# Side-chain replacements in an antibody Fv against ribosomal protein bS20

The target was small ribosomal subunit protein bS20 from Bacteroidota: MHNKYYAKTTRNAIKALRNTTDKSAAEALLPKVSSMLDKLAKVKIIHANKAANLKSGIAAYVSKLA

The starting Fv, numbered sequentially along each chain, was: VH: QVQLVQSGAEVKKPGASVKVSCKASGYTFTRHAINWVRQATGQGLEWMGWMDPGEDDTGYAQKFQGRVTMTRNTSISTAYMELSSLRSEDTAVYYCAREMLTVSPHSDNALDVWGQGTTVTVSS VL: QSVLTQPPSVSAAPGQKVTISCSGSSSNIGDNGVYWYQQLPGTAPKLLIYSNNKRPSGIPDRFSGSKSGTSATLGITGLQTGDEADYYCGTDEPDDGGEQVFGGGTKLTVL

The two are predicted to dock like this:
């Protein structure tokens, strides 16, 4: 019963990253959250296109931090 | 002030159902999952499940699957837990608690705000 | 049996230090963050530690947490009589059909 857990924890990780306003801290989190999204796509919980879109969005968020 | 306020104590007979409410204030209700945890007298904490009010999604502990339903009403920032087919061993204090949003992306579902608890007594 | 193992009780004098252990497995403590709760008599639990060693706002630094392998430790220094409580460790356990598991609790007595 791991699929629901992994999807939930990934949603929480994205929320936590988007609540992070310190750029150095957000940069440290970005690879971890990206890896979680890649895992969801690898095990087919989400489509690869959705994972790519979400990864692009969080990368853009981090790049815009002061 | 972030606060969770629960409904009052309940006395039920075996076979009945109970629905406990948990009203949130002081934060954006849809951003944080609500968990339900119970504690029988003199016993430890027992996790029952989580409810994500933004996605209207739930995950239940295996022990309660089929007997528990967790819902919410976002317009009044209120979470609900309903437990059916009550037995005497369901006698406990039932807590709602809010998941913390942490900077750690892995599996840290710490509960940073707790309701005051609702005593449910199941007796014949 | 609790998924996470804690000693049933610990005690120490005011001003001293105590540690409370929490033993689990690779699938829970090993892979996941550990959180600690204090439950004063007659009250709801209160979060002391999250993410192994972080304190929420308002928790004094005499409370500390650590994790090594599949075990975690809560440390309390400068013990006060108001620290008498039950202490629970918790973490995530995806393999047990639920997402959170707790230790059985440790009763701290301040003598």
């Amino acid at each position: 019963m791991h699929n629901k857990y992994y999807a939930k924890t990934t949603r929480n990780a994205i929320k936590a990253l988007r609540n992070t306003t310190d750029k150095s801290a957000a940069e440290a989190l970005l690879p971890k959250v990206s890896s979680m999204l890649d895992k969801l796509a690898k095990v087919k919980i989400i489509h690869a296109n959705k994972a790519a879109n979400l990864k692009s969005g969080i990368a853009a968020y981090v790049s815009k931090l002061a | 002030q972030v606060q969770l306020v629960q409904s009052g104590a309940e006395v039920k007979k075996p076979g009945a159902s109970v629905k406990v409410s948990c009203k949130a204030s002081g934060y954006t209700f849809t951003r944080h999952a609500i968990n339900w945890v119970r504690q029988a007298t003199g016993q430890g904490l027992e996790w029952m499940g989580w409810m994500d009010p933004g996605e209207d999604d739930t995950g239940y502990a295996q022990k309660f699957q089929g007997r528990v339903t967790m819902t919410r009403n976002t317009s009044i920032s209120t979470a609900y837990m309903e437990l059916s087919s009550l037995r005497s061993e369901d006698t406990a204090v039932y807590y709602c608690a809010r998941e913390m949003l942490t900077v750690s992306p892995h599996s840290d579902n710490a509960l940073d705000v707790w309701g005051q608890g609702t005593t449910v007594t199941v007796s014949s | 049996q609790s998924v996470l193992t804690q000693p049933p009780s610990v005690s120490a004098a005011p001003g001293q230090k105590v540690t409370i252990s929490c033993s689990g497995s690779s699938s829970n403590i090993g892979d996941n963050g550990v959180y600690w709760y204090q439950q004063l008599p007659g009250t709801a639990p209160k979060l002391l530690i999250y993410s192994n060693n972080k304190r929420p706002s308002g928790i004094p630094d005499r409370f500390s947490g650590s994790k090594s392998g599949t075990s975690a430790t809560l440390g309390i220094t400068g013990l006060q009589t108001g620290d008498e409580a039950d202490y629970y460790c918790g973490t995530d356990e995806p393999d047990d059909g639920g997402e959170q598991v707790f230790g059985g609790g440790t009763k701290l007595t301040v003598l």

Every structure and outcome here came from a model's prediction, and none was measured in an experiment.

## The CDR3 loops

The first trial combined heavy-chain V103→P with light-chain E99→G. The valine grazed target A16, T20 and L29, and the glutamate rested against target Y5. Binding with this pair was predicted to hold, and the starting design remained the current lead. The proline settled against target A16 and L29, while the glycine made no lasting contact. Either both replacements mattered little or their effects cancelled.

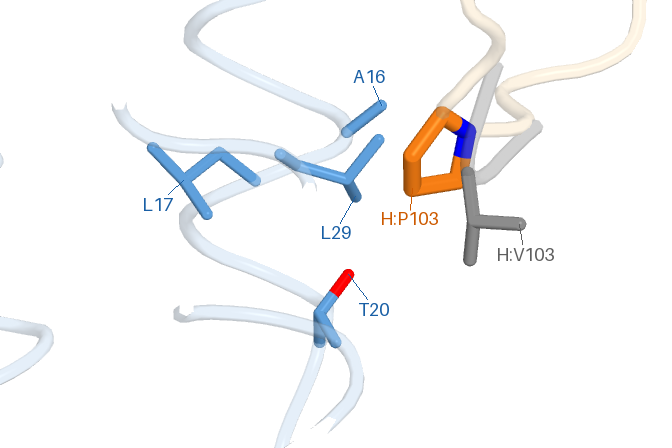
Heavy-chain V103→P near target A16, T20 and L29, with the old side chain gray, the new one orange and target residues blue. Here and below, any dashes link polar atoms that lie close in one sampled model; only those that persist from model to model count as bonds in the text.

Next came heavy-chain E99→Y and T102→S. This glutamate formed a salt bridge with target K8 and a hydrogen bond with N12, while the threonine brushed target A16. In terms of predicted binding, the pair made the Fv far inferior to the current lead. The model could not place the variant reliably, so no new contacts could be read. A bulky tyrosine may have fitted poorly, but neither replacement was tested alone.

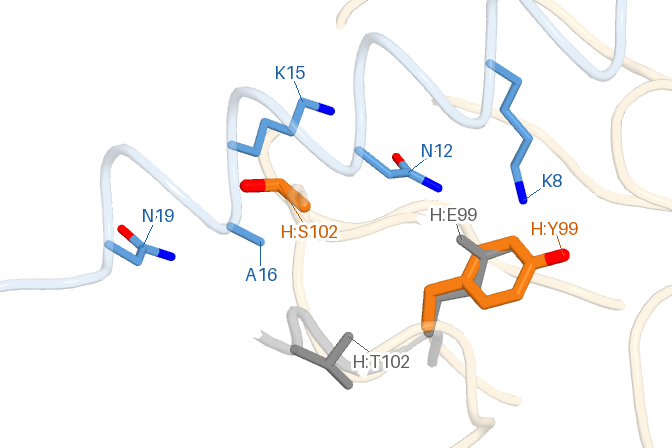
Heavy-chain E99→Y and T102→S, laid onto the earlier design's pose, near target K8, N12 and A16.

Heavy-chain S107→Q and N109→R changed a serine lightly touching target Y5 and T9 and an asparagine hydrogen-bonded to target K8. Given these replacements, the model expected greatly diminished binding. The binding geometry was again uncertain. Longer side chains could have crowded the helix, and arginine might have repelled the target lysine.

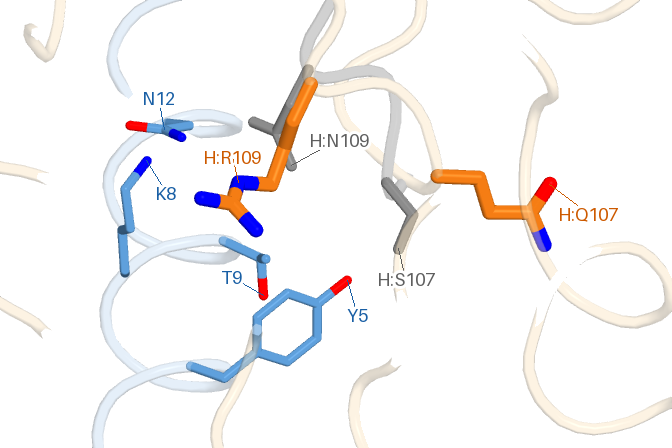
Heavy-chain S107→Q and N109→R near target Y5, K8, T9 and N12.

## CDR-H1 and CDR-L3

Heavy-chain A33→F was paired with light-chain D95→S. The alanine only just reached target K8, and the aspartate skimmed target H2. The pair enhanced predicted affinity, and this variant became the current lead.

The phenylalanine lay against target K8, R11, N12 and K15, while the serine still only skimmed target H2. Elsewhere, the heavy-chain T30 backbone gained a hydrogen bond to target K15, and heavy-chain L101 and V103 gained packing against target N19 and A13, respectively. Heavy-chain E99 lost its hydrogen bond to target N12. The ring was the likelier contributor, since lysine and arginine have long hydrocarbon stems that an aromatic face can cover, but the trial did not isolate it.

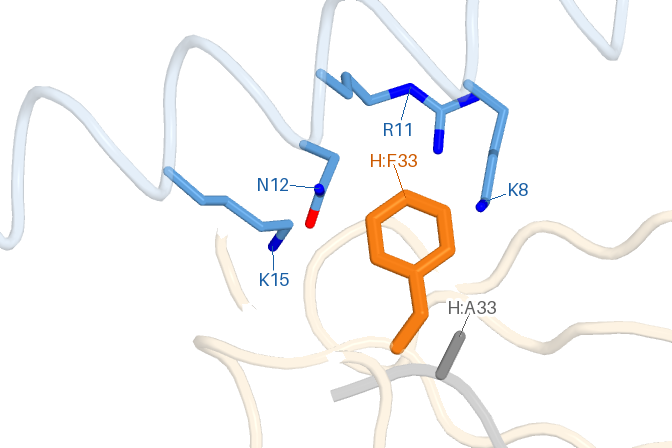
Heavy-chain A33→F near target K8, R11, N12 and K15.

## Along CDR-H3

Heavy-chain V103→P was then tried alone. In the current lead, the valine nestled among target A13, L29, K32 and V33. Binding with proline was predicted to worsen. It only grazed target A16 and L29, and although heavy-chain P105 gained packing on target K32, heavy-chain R31 lost a hydrogen bond to target N19 and heavy-chain F33 lost its packing on target N12. Valine was now better seated than in the first trial, so there was probably more to lose.

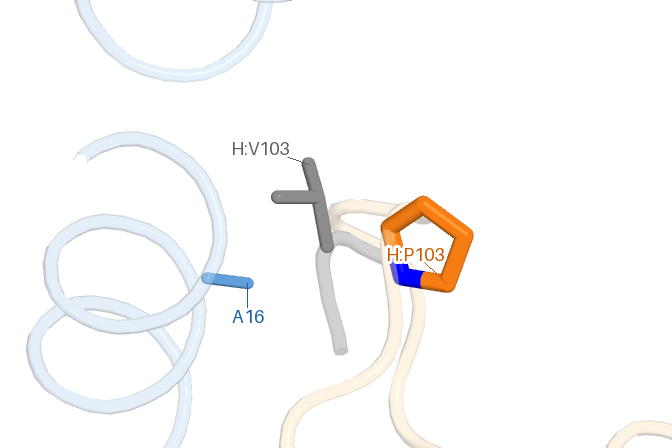
Heavy-chain V103→P near target A16, with the old binder laid onto the new pose.

Heavy-chain T102→V altered a residue in light contact with target N12, A13 and A16. For binding the target, the model rated this variant inferior to the current lead. The valine brushed target N12 and A16, and heavy-chain F33 no longer packed against target N12. Valine resembles threonine in shape but lacks its hydroxyl, which suggested that a polar group suited this spot beside an asparagine.

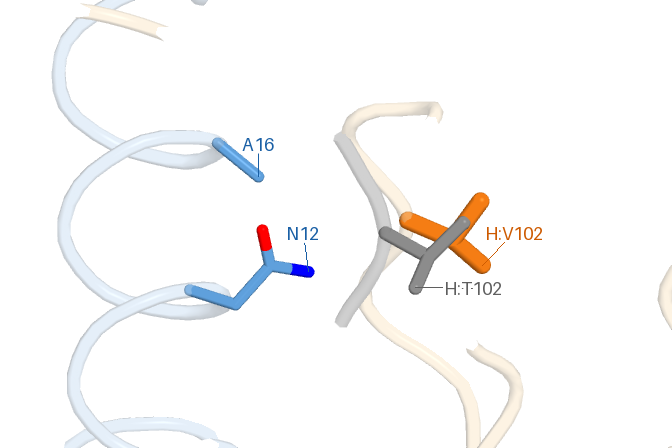
Heavy-chain T102→V near target N12 and A16.

Heavy-chain N109→S shortened a residue that hydrogen-bonded to target K8. Given serine, the model expected improved binding, and the replacement was carried forward. The hydrogen bond survived, while heavy-chain F33 lost its packing on target N12, so that loss did not always accompany a setback. The contacts did not explain the gain, though a smaller residue may have made the same bond with less crowding.

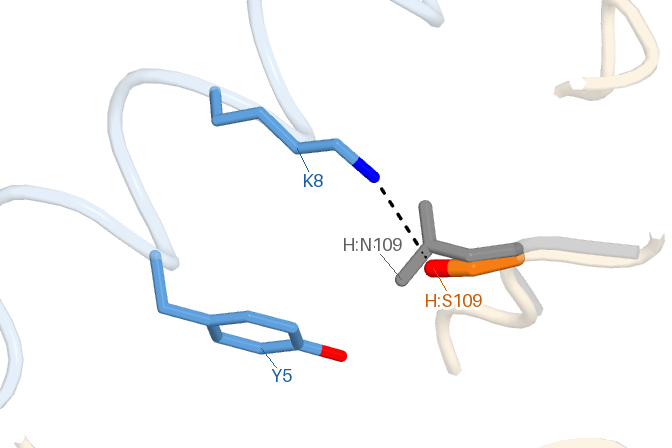
Heavy-chain N109→S near target Y5 and K8.

## Acidic residues facing the target's N-terminal helix

Heavy-chain D57→Q came with light-chain S95→Y. The aspartate formed salt bridges with target K4 and R11, and the serine skimmed target H2. The replacements sharply reduced predicted affinity. Glutamine offered only a hydrogen bond to target R11, and tyrosine made glancing contact with target H2 and Y5. Lost charge pairing was a plausible cause, though the bulky tyrosine could have contributed.

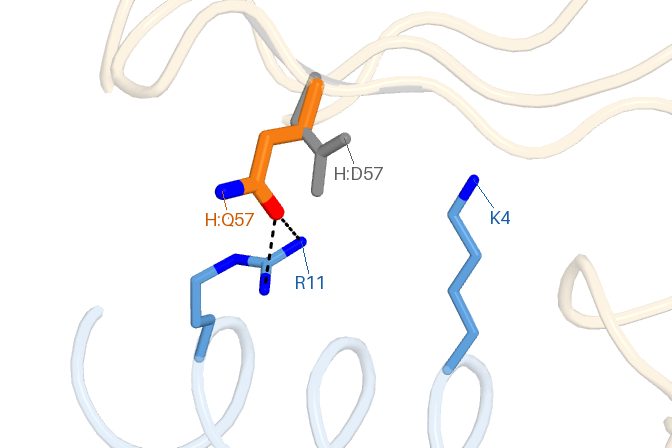
Heavy-chain D57→Q near target K4 and R11.

Light-chain E99→G, now on its own, removed a side chain that by then scarcely reached target Y5. Modelled binding held, and the current lead was kept. Glycine had no stable contact with the target, suggesting that this glutamate had added little.

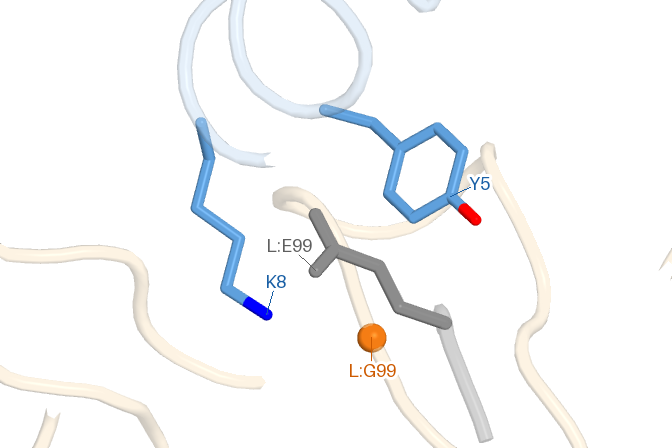
Light-chain E99→G near target Y5 and K8.

Heavy-chain E99→Q put an amide in place of the carboxylate paired with target K8. In terms of predicted binding, it left the Fv on par with the current lead, and it was not adopted. Glutamine only brushed target K8 and N12. Perhaps the salt bridge had barely repaid the cost of stripping water from its charges. Its loss alone therefore seemed unlikely to explain the earlier result with tyrosine.

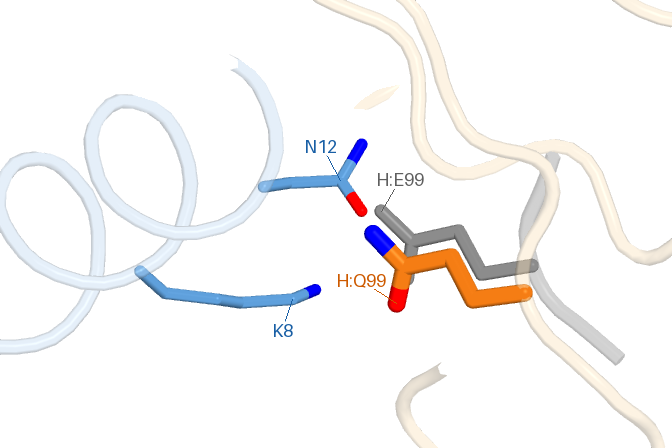
Heavy-chain E99→Q near target K8 and N12.

## CDR-H3 and CDR-L3 along the helix

Heavy-chain S107→G removed a side chain resting on target T9. Given glycine, the model expected improved binding, and this variant became the current lead. The glycine touched target Y5 and T9 only lightly, so added contact did not account for the result. It may have eased a tight fit or allowed a more favorable backbone turn.

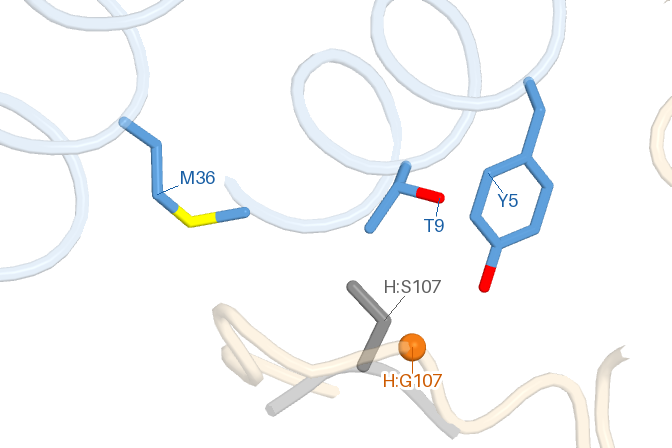
Heavy-chain S107→G near target Y5, T9 and M36.

Heavy-chain L101→Q was combined with light-chain D96→G. The leucine lay across target K15, A16 and N19, while the aspartate loosely bordered target M1 through Y5. The pair reduced computed affinity. Glutamine still packed against target K15 and A16 and hydrogen-bonded to N19, but glycine had no persistent contact. Light-chain P94 gained a backbone hydrogen bond to target H2, and light-chain E99 gained packing on target Y5. These additions apparently did not make up for losing leucine's nonpolar surface, a negative charge near the basic N-terminus, or both.

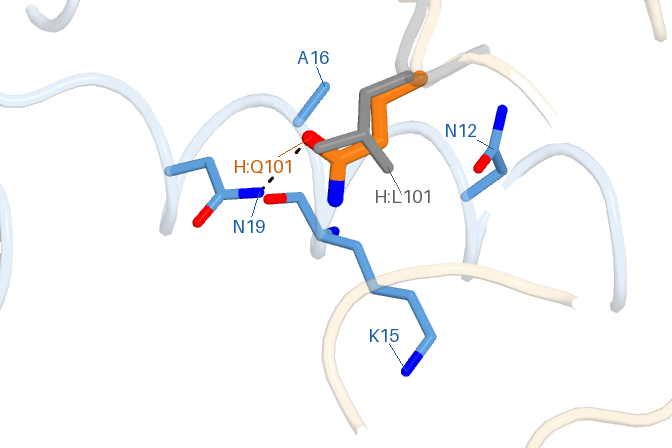
Heavy-chain L101→Q near target K15, A16 and N19.

Light-chain P94→N and G98→Q changed a proline seated against target H2 and Y5 and a glycine that grazed target Y5. Binding with the pair was predicted to worsen greatly. The asparagine made a backbone hydrogen bond to target H2 without the packing, and the glutamine found no steady partner. Proline's ring may have both covered the tyrosine and braced the loop, although replacing the glycine could also have distorted the turn.

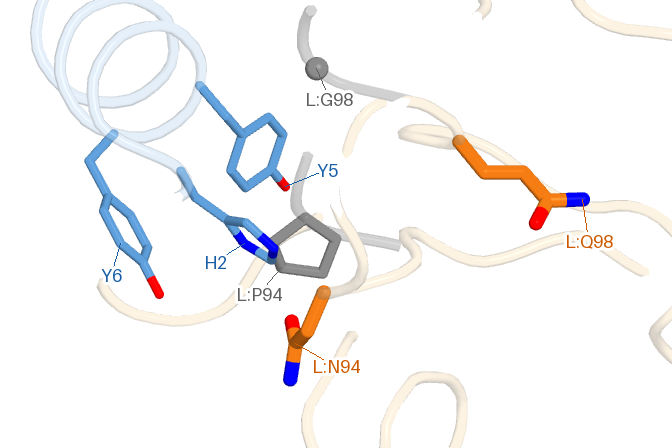
Light-chain P94→N and G98→Q near target H2, Y5 and Y6.

## The heavy chain around target K8, R11 and K15

Heavy-chain W50→Q and E55→Q replaced residues lying against target K8 and R11, respectively. For binding the target, the prediction placed this variant below the current lead. Heavy-chain Q50 still packed against target K8, heavy-chain Q55 hardly reached target R11, and heavy-chain F33 regained packing on target N12. The cost could have come from losing the broad indole face, the acidic charge near arginine, or both.

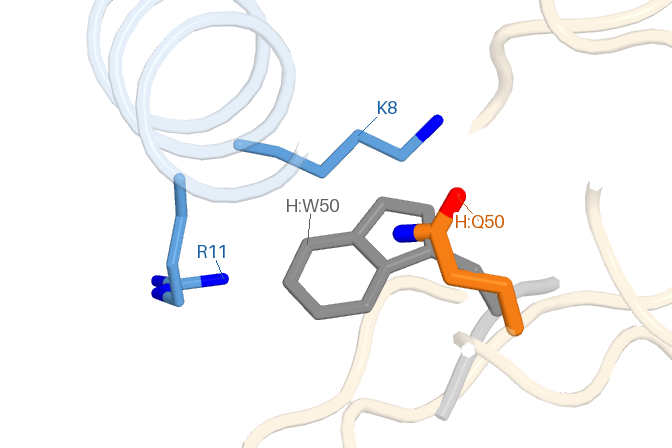
Heavy-chain W50→Q near target K8 and R11.

Heavy-chain F33→L and L101→T were tried together. The phenylalanine covered target K8, R11 and K15, and the leucine covered target K15, A16 and N19. The replacements greatly reduced predicted affinity. Heavy-chain L33 no longer packed against target R11, nor heavy-chain T101 against target N19, though their other packing remained and heavy-chain E99 regained its hydrogen bond to target N12. The smaller side chains probably covered too little of the helix, but their shares could not be separated.

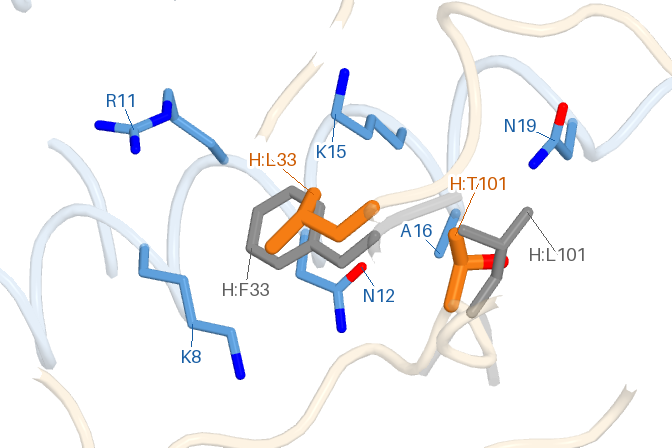
Heavy-chain F33→L and L101→T near target K8, R11, K15, A16 and N19.

Heavy-chain E99→Q was tried again, now with glycine at heavy-chain position 107 and the glutamate still salt-bridged to target K8. Given glutamine, the model expected essentially unaltered binding, and the current lead stayed. As before, the amide only brushed target K8 and N12, supporting the view that this charge was dispensable.

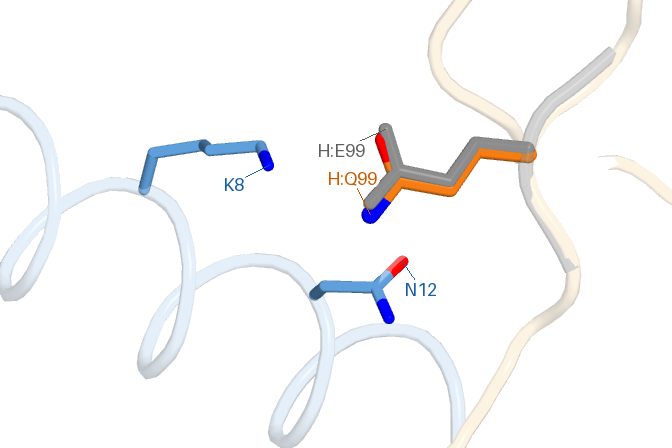
Heavy-chain E99→Q beside target K8 and N12.

## The whole interface

The best design overall came from the heavy-chain S107→G trial. It carried heavy-chain A33→F, N109→S and S107→G plus light-chain D95→S, had a confidently modelled interface, and was predicted to bind far better than the start.

Its sequence was: VH: QVQLVQSGAEVKKPGASVKVSCKASGYTFTRHFINWVRQATGQGLEWMGWMDPGEDDTGYAQKFQGRVTMTRNTSISTAYMELSSLRSEDTAVYYCAREMLTVSPHGDSALDVWGQGTTVTVSS VL: QSVLTQPPSVSAAPGQKVTISCSGSSSNIGDNGVYWYQQLPGTAPKLLIYSNNKRPSGIPDRFSGSKSGTSATLGITGLQTGDEADYYCGTDEPSDGGEQVFGGGTKLTVL

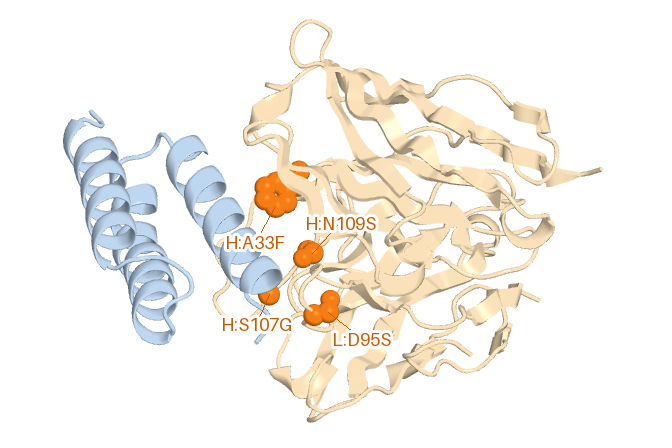
The final complex, with the target pale blue, the binder pale orange and side chains that differ from the start as orange spheres.

The predictions favored broad side chains over the target's basic helix, with acidic residues alongside. Aromatic heavy-chain F33 covered target K8, R11 and K15, and heavy-chain W50 also lay against target K8. Heavy-chain D52 and D57 formed salt bridges to target R11, with the former also reaching target K15. Nonpolar packing came from heavy-chain L101 on target K15, A16 and N19, heavy-chain V103 among target A13, L29, K32 and V33, and light-chain P94 on target H2 and Y5. Light-chain D92 hydrogen-bonded to target Y5, though like heavy-chain D52 it was never varied.

Elsewhere in CDR-H3, the model preferred small residues: glycine at 107, serine at 109 bonding to target K8, and threonine at 102, which hydrogen-bonded to target N12 in the final complex. It tolerated glutamine at heavy-chain 99 and glycine at light-chain 99.

Single replacements argued against valine at heavy-chain 102, and against proline at 103 once the valine there was well seated. Paired trials, with less certain attribution, argued against adding bulk at heavy-chain 99, 107 and 109, neutralizing the CDR-H2 acids, and trading the main packing residues for smaller or more polar ones, even when a new hydrogen bond appeared.